Student: Which surface does the binder cover? The target is a Uma2 family endonuclease from Cytophagales, and the design is a 69-residue minibinder.

Target: MEAVVELPDYEAERGKPIPSKNHAIIQSNLLVELTLNYRGTYQFLSEISLENPRAVPDVAIFSPMPYDPLHDEVRLNQIPLGVIEIMSPSQTQDELIDKAEAYFQAGVQSYWLVNPVFRIVHILHSRDEYTNVTEGTLTDSRLNISLPLANLFQ

Starting design: MSNEERFKEVIRKAETVILTLPLALKLQKWFVEGKSKKNIKEAKEAVKVVLKKAKKLMEEIYEEAKKVN

The predicted pose of the binder on its target:
């Protein structure tokens, strides 16, 4: 009898909850807004596994990347310029803070934290520099990215 | 929608607000502990907005609750 290979649990491997409908809507809207307006300036990857820190952000922001059908990577060693995470009610305060600190220690420049219930985006550049976008235009001054906040929650 | 379904929906909505509010407020607390004057000003404004949005949501849920017979 052959040994059964046990596959990793989705939440355990990714270090975050299974995405809900609203999470998926926001993630899709983010990719549309960002890619349509900033392709060529940035590469936006959803659900990419990172090596440092070991994480799978909802959206990662990189400098442009060539597509090469003969050279693929399962876990990226490159540090993203920015990371976007969509909050789940099941997450703890310690999890959110620990993630932000780990990303900054690795060299990430911008960390966006999206609150789906209150429809707020927190944009963090460091422990000492952040803004809260509660209406109007979301602007990340470090990456020079702007988008209408309301477009994320539709 | 039946009264039972409406009642369960009111509870679920209230629980959603209650579970999310601490996360939003505690993030602001974390930034204030960094002691930057800019962060303190930013946090004060953000806390006001968070509380206002939570109040509006709870008022809407309360109005829905009044419709349950």
């Amino acid at each position: 009898m052959e040994a059964v290979v046990e596959l990793p649990d989705y939440e355990a491997e990714r270090g975050k909850p299974i995405p809900s409908k609203n999470h998926a809507i926001i993630q899709s809207n983010l990719l549309v807004e960002l890619t349509l307006n900033y392709r060529g300036t940035y590469q936006f990857l959803s659900e990419i596994s990172l090596e440092n820190p070991r994480a799978v952000p909802d959206v990662a922001i990189f400098s442009p990347m060539p597509y090469d059908p003969l050279h693929d990577e399962v876990r990226l060693n490159q540090i993203p310029l920015g990371v976007i995470e969509i909050m789940s009610p099941s997450q703890t305060q310690d999890e959110l803070i620990d993630k932000a600190e780990a990303y900054f220690q690795a060299g990430v420049q911008s960390y966006w934290l999206v609150n789906p219930v209150f429809r707020i985006v927190h944009i963090l550049h460091s422990r000492d520099e952040y803004t809260n976008v509660t209406e109007g235009t979301l602007t990340d001054s470090r990456l020079n990215i702007s988008l209408p906040l309301a477009n994320l929650f539709q | 929608m039946s009264n039972e379904e409406r009642f369960k929906e009111v509870i679920r909505k209230a629980e959603t607000v209650i579970l999310t509010l601490p996360l939003a407020l505690k993030l602001q607390k974390w930034f204030v502990e960094g002691k930057s004057k800019k962060n303190i000003k930013e946090a004060k404004e953000a806390v006001k907005v968070v509380l206002k949005k939570a109040k509006k949501l709870m008022e809407e849920i309360y109005e829905e609750a009044k419709k349950v017979n």

Tutor: It covers the target's loop around F118, strands carrying H122, L124 and Y130, the loop at R127, and a helix bearing Q93 and I97. Two binder helices lie across this surface. Every residue we discuss numbered 87 or above is the target's, and the rest are the binder's. All structures and outcomes here are computed, so experiments might show something different.

Student: What does K53Q do? The binder's K53 lies against F118 and I120 and hydrogen bonds to the backbones of F118 and T134.

Tutor: Predicted affinity is lower. Glutamine keeps the F118 contacts but loses I120 and T134, perhaps because it lacks lysine's reach.

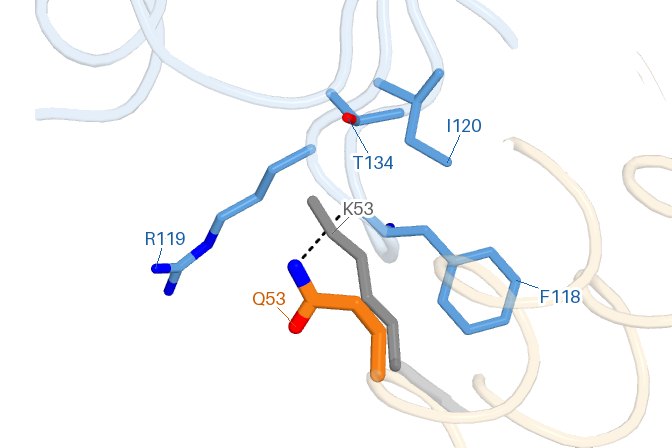
K53Q is shown with the old side chain gray, the new one orange, and target residues F118, R119, I120 and T134 blue. Here and below, any dashes link polar atoms that lie close in one sampled model; the description keeps to bonds found in a majority of the models.

Student: And A24K, where the alanine rests against F118?

Tutor: The modelled interaction gets far weaker, and no reliable bound arrangement emerges. A long, charged side chain probably fits poorly beside that aromatic ring.

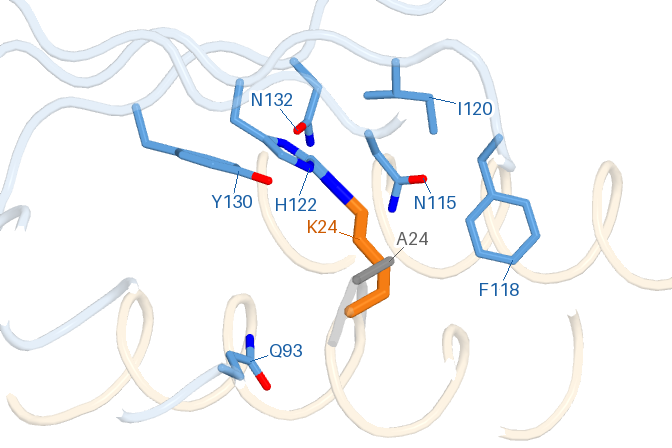
A24K is shown among target residues including F118, I120 and H122.

Student: What about L21V+L27H+E42T? L21 touches F118, L27 touches H122, and E42 meets Y130 and hydrogen bonds to N132.

Tutor: This variant is inferior by the score. Its placement is too uncertain to read contacts from. Losing leucine packing could matter, but no single substitution can be blamed.

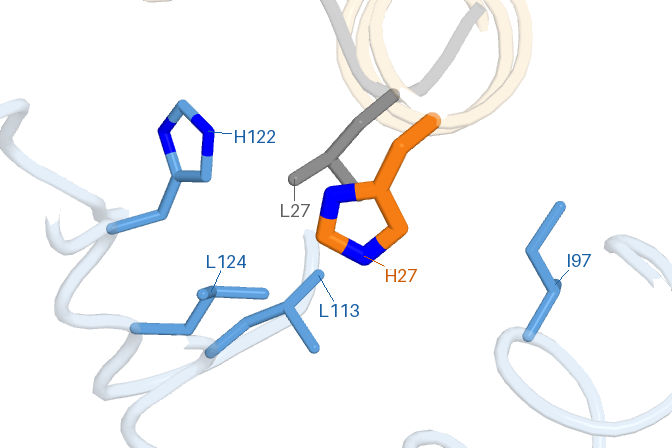
L27H is shown with target residues I97, L113, H122 and L124.

Student: K26 lies against Q93. How does K26Q fare?

Tutor: Predicted affinity is about the same. Glutamine also lies against Q93, suggesting that this contact needs no charge. K26 stays.

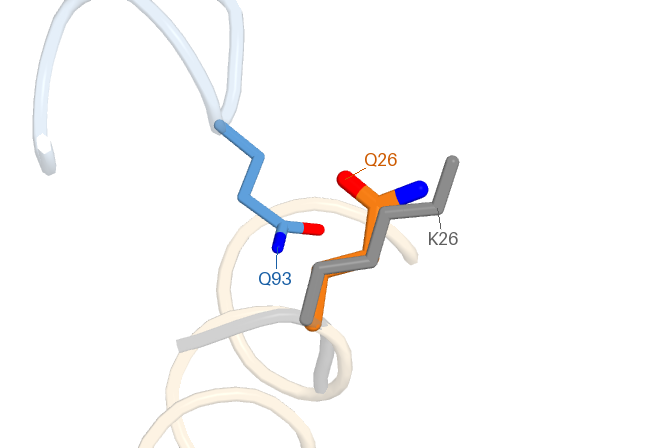
K26Q is shown beside target residue Q93.

Student: G34, at the end of the first helix, only grazes D128. What happens with G34Q?

Tutor: The modelled interaction is essentially unchanged. Glutamine reaches R127, but with no evident benefit, so it is not kept.

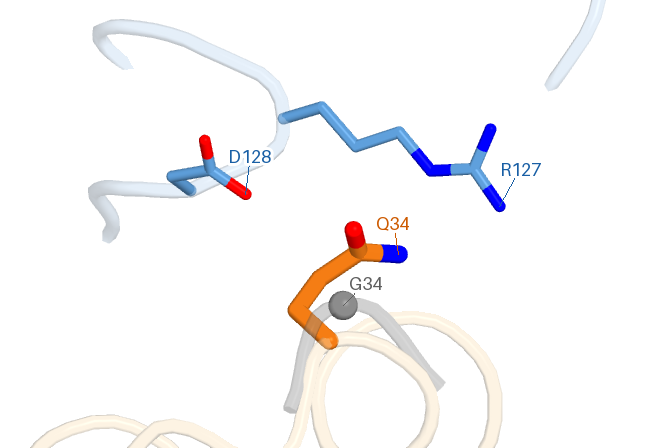
G34Q is shown with target residues R127 and D128.

Student: And A46S, where the second helix meets N132?

Tutor: The variant is about level by the score and is set aside. Serine still touches N132, while the binder's Q28 loses its hydrogen bond to that residue, so that bond may be dispensable.

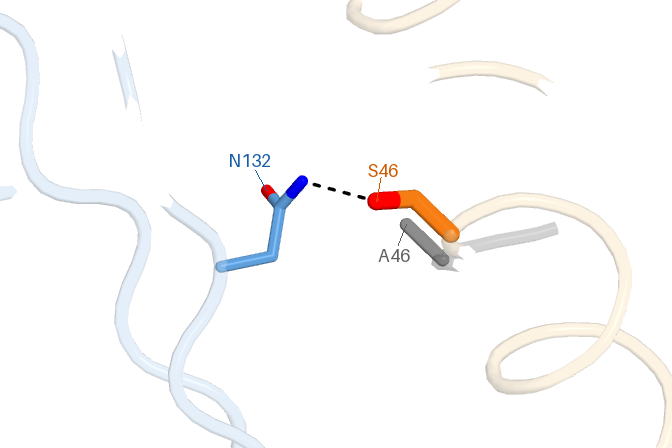
A46S is shown beside target residue N132.

Student: What does G34S do at that glycine near D128?

Tutor: Predicted affinity is much higher, and this becomes the working design. Serine still only grazes D128, though the binder's W30 gains contact with A100. The contacts hardly explain so large a gain. Simply replacing a flexible glycine seems insufficient, since glutamine makes no difference; a small hydroxyl side chain may particularly suit this helix end.

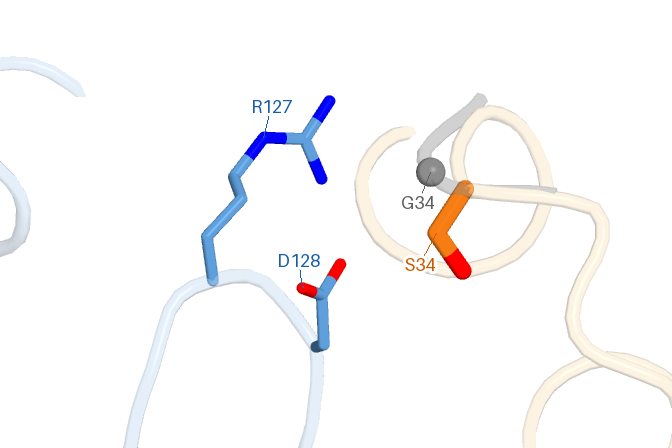
G34S is shown with target residues R127 and D128.

Student: On that background, what about L23E+E33P+V50K? L23 nestles among M87, T92, Q93 and L96, E33 brushes R127, and V50 touches F118.

Tutor: The modelled interaction gets much weaker, with no dependable placement of the binder. Charges replace hydrophobic contacts and a proline enters a helix, and any of these could be responsible.

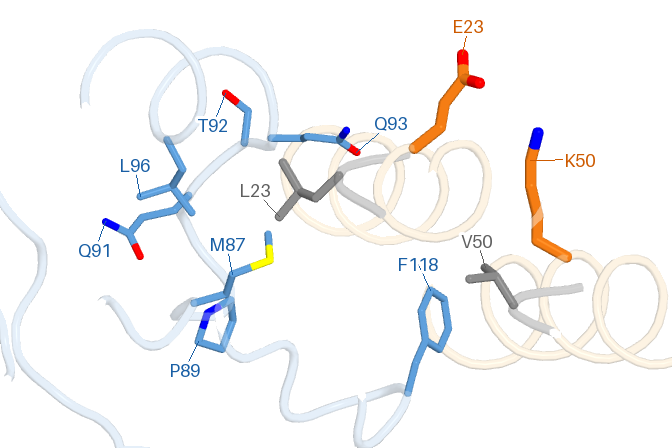
L23E and V50K are shown with target residues including M87, Q93, L96 and F118.

Student: And V50S alone, at that valine against F118?

Tutor: It is superior by the score and joins the working design. Serine still touches F118, while V17 loses its contact with the ring and K53 its hydrogen bond to T134. These changes do not account for the gain.

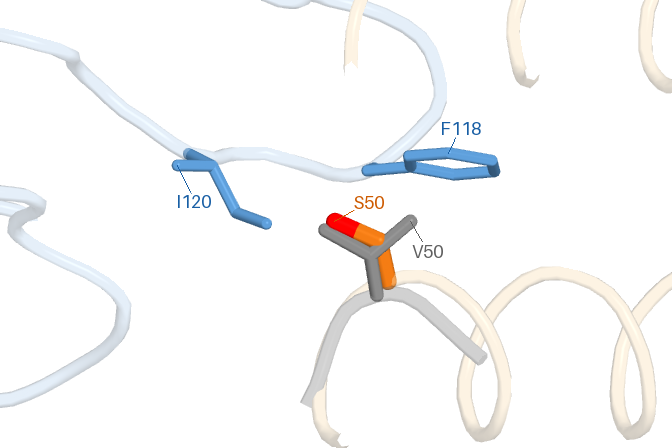
V50S is shown with target residues F118 and I120.

Student: P22, in the first helix, makes only glancing contact with Q93. What does P22G do?

Tutor: Predicted affinity is lower, so the working design is unchanged. Glycine likewise only skims Q93, but contacts shift elsewhere: Q28 loses its packing against Y130, F31 loses R127, and W30 trades A100 for L124. Added flexibility may change how the helix sits.

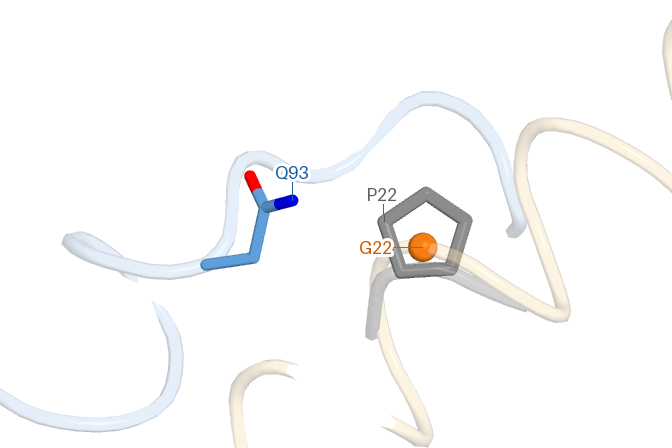
P22G is shown beside target residue Q93.

Student: How about Q28H+F31L+A46G? Q28 hydrogen bonds to Y130 and N132, F31 covers L124 and the stretch from R127 to Y130, and A46 touches N132.

Tutor: The modelled interaction gets stronger, and all three are carried forward. H28 still bonds to and lies against Y130, L31 retains L124, R127 and Y130, and G46 scarcely reaches N132. New hydrogen bonds link W30 to E101 and S34 to the R127 backbone, although N39 loses its bond to D128. Less bulk may let this region settle closer, but the credit belongs to the set.

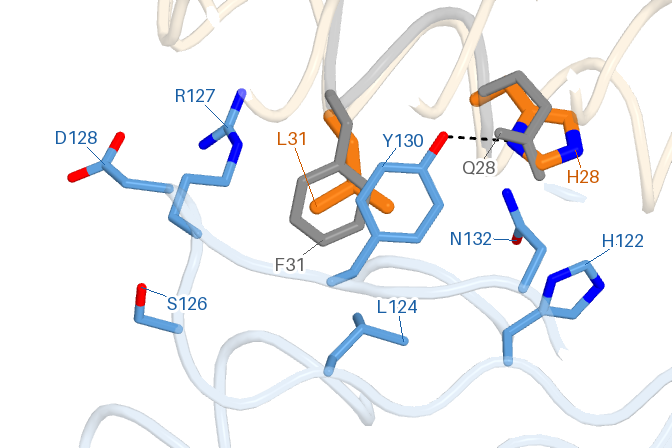
F31L and Q28H are shown with target residues including L124, R127, Y130 and N132.

Student: W30 now spans I97, A100, E101 and R127. What follows from W30T?

Tutor: The variant is far inferior by the score. Threonine only brushes I97, L23 loses P89 and Q91, and S34 loses its bond to R127. Tryptophan offers a broad ring and a hydrogen bond donor with long reach, which a short, branched side chain probably cannot replace.

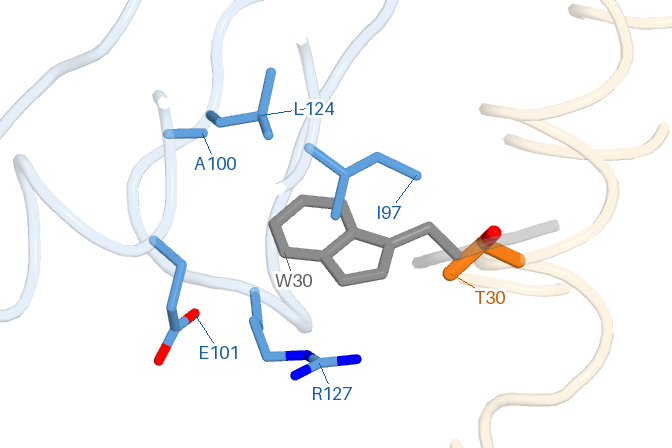
W30T is shown with target residues I97, A100, E101, L124 and R127.

Student: What about P22G+K35G+K52E? P22 still skims Q93, and neither K35, in the loop, nor K52, in the second helix, touches the target consistently.

Tutor: Predicted affinity is higher, and the working design takes all three. The G22 backbone now hydrogen bonds to Q93, while G35 and E52 make no lasting contact. A24 eases away from F118, and E33 loses a salt bridge to R127. Since P22G alone is unfavorable in the earlier background, the gain presumably depends on its companions or on the intervening substitutions.

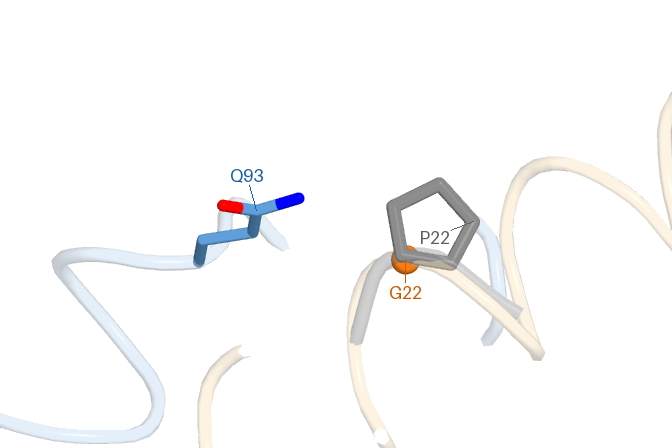
P22G is shown with target residue Q93.

Student: And A24F+K26Y+K53E? A24 lightly touches M87, N115 and F118. K26 lies against Q93 and I97 and forms a salt bridge with D94. K53 contacts F118 and I120 and bonds to the F118 backbone.

Tutor: The modelled interaction gets weaker. F24 gains packing against F118 and H122, but Y26 lacks the salt bridge, and E53 loses I120 and the backbone bond. Glutamate cannot donate a hydrogen bond as lysine does. Position 53 is a plausible contributor given K53Q, though this variant does not isolate it.

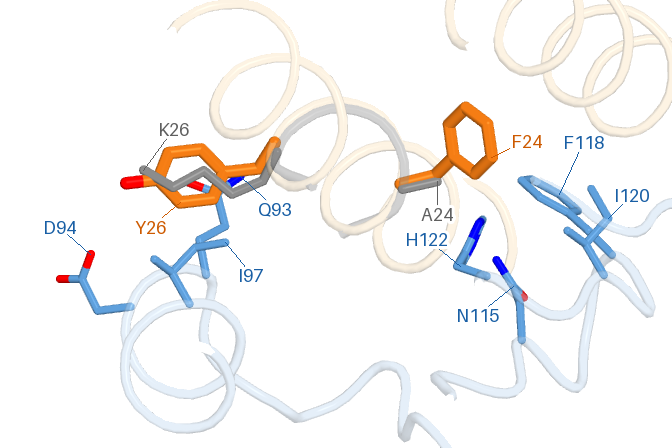
K26Y and A24F are shown with target residues including Q93, D94, F118 and H122.

Student: L19 rests on P89. What does L19G do?

Tutor: Predicted affinity hardly moves, and L19 stays. Glycine scarcely reaches P89, but the binder's T16 picks up that contact, which may compensate.

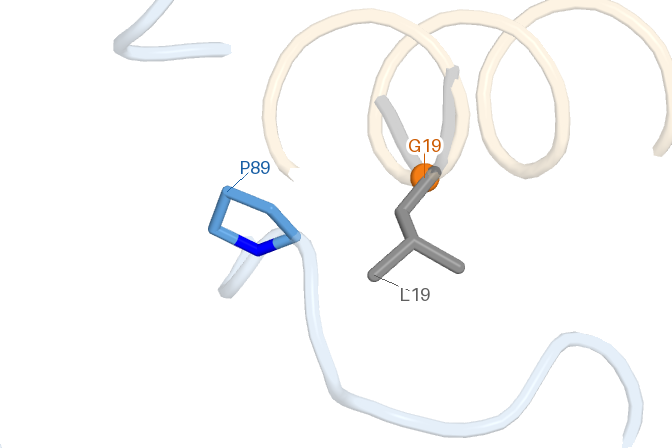
L19G is shown beside target residue P89.

Student: And L31A, where the leucine meets L124, R127 and Y130?

Tutor: It is far inferior by the score. Alanine holds no steady contact, H28 loses its packing against Y130, and S34 its bond to R127. A methyl group seems too small for a patch that leucine or phenylalanine can cover.

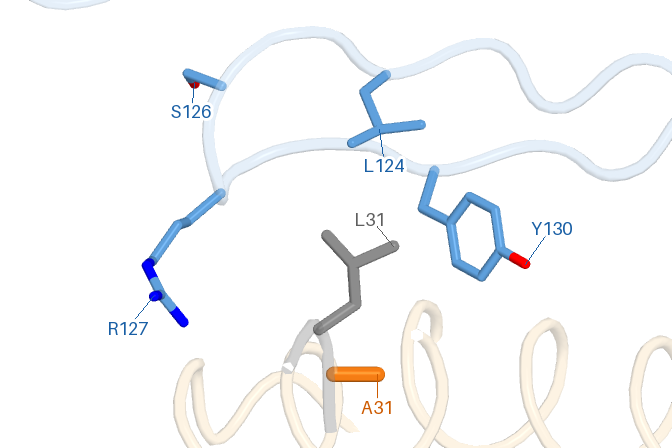
L31A is shown with target residues L124, S126, R127 and Y130.

Student: Which design comes out best overall?

Tutor: The working design with P22G+Q28H+F31L+G34S+K35G+A46G+V50S+K52E. Its predicted affinity is much higher than the starting design's, and its interface is modelled with confidence.

Final design: MSNEERFKEVIRKAETVILTLGLALKLHKWLVESGSKKNIKEAKEGVKVSLEKAKKLMEEIYEEAKKVN

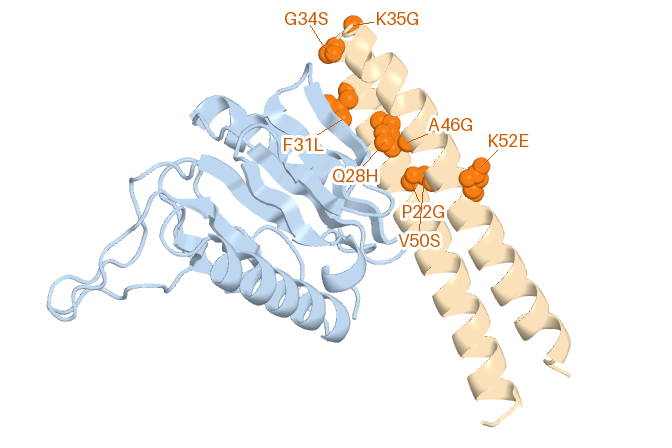
The whole final complex is shown with the target pale blue, the binder pale orange, and side chains that differ from the start as orange spheres.

Student: So what does this target want from a binder?

Tutor: The predictions favor substantial hydrophobic side chains on the first helix, most clearly tryptophan at 30 against I97, A100 and E101, and leucine at 31 against L124 and Y130. L23 and L27 extend that face, although they are changed only in combinations. Around it, the predictions favor serine at 34 by the R127 loop, and a hydrogen bonding residue at 28 accompanies Y130. Near F118, they prefer alanine at 24, serine at 50 and lysine at 53, reaching the target's backbone.

Position 19 tolerates glycine, and position 26 glutamine. The changes to avoid are shrinking 30 or 31 to a small residue, putting lysine at 24, replacing K53 with glutamine and, less certainly, introducing charges at hydrophobic contacts.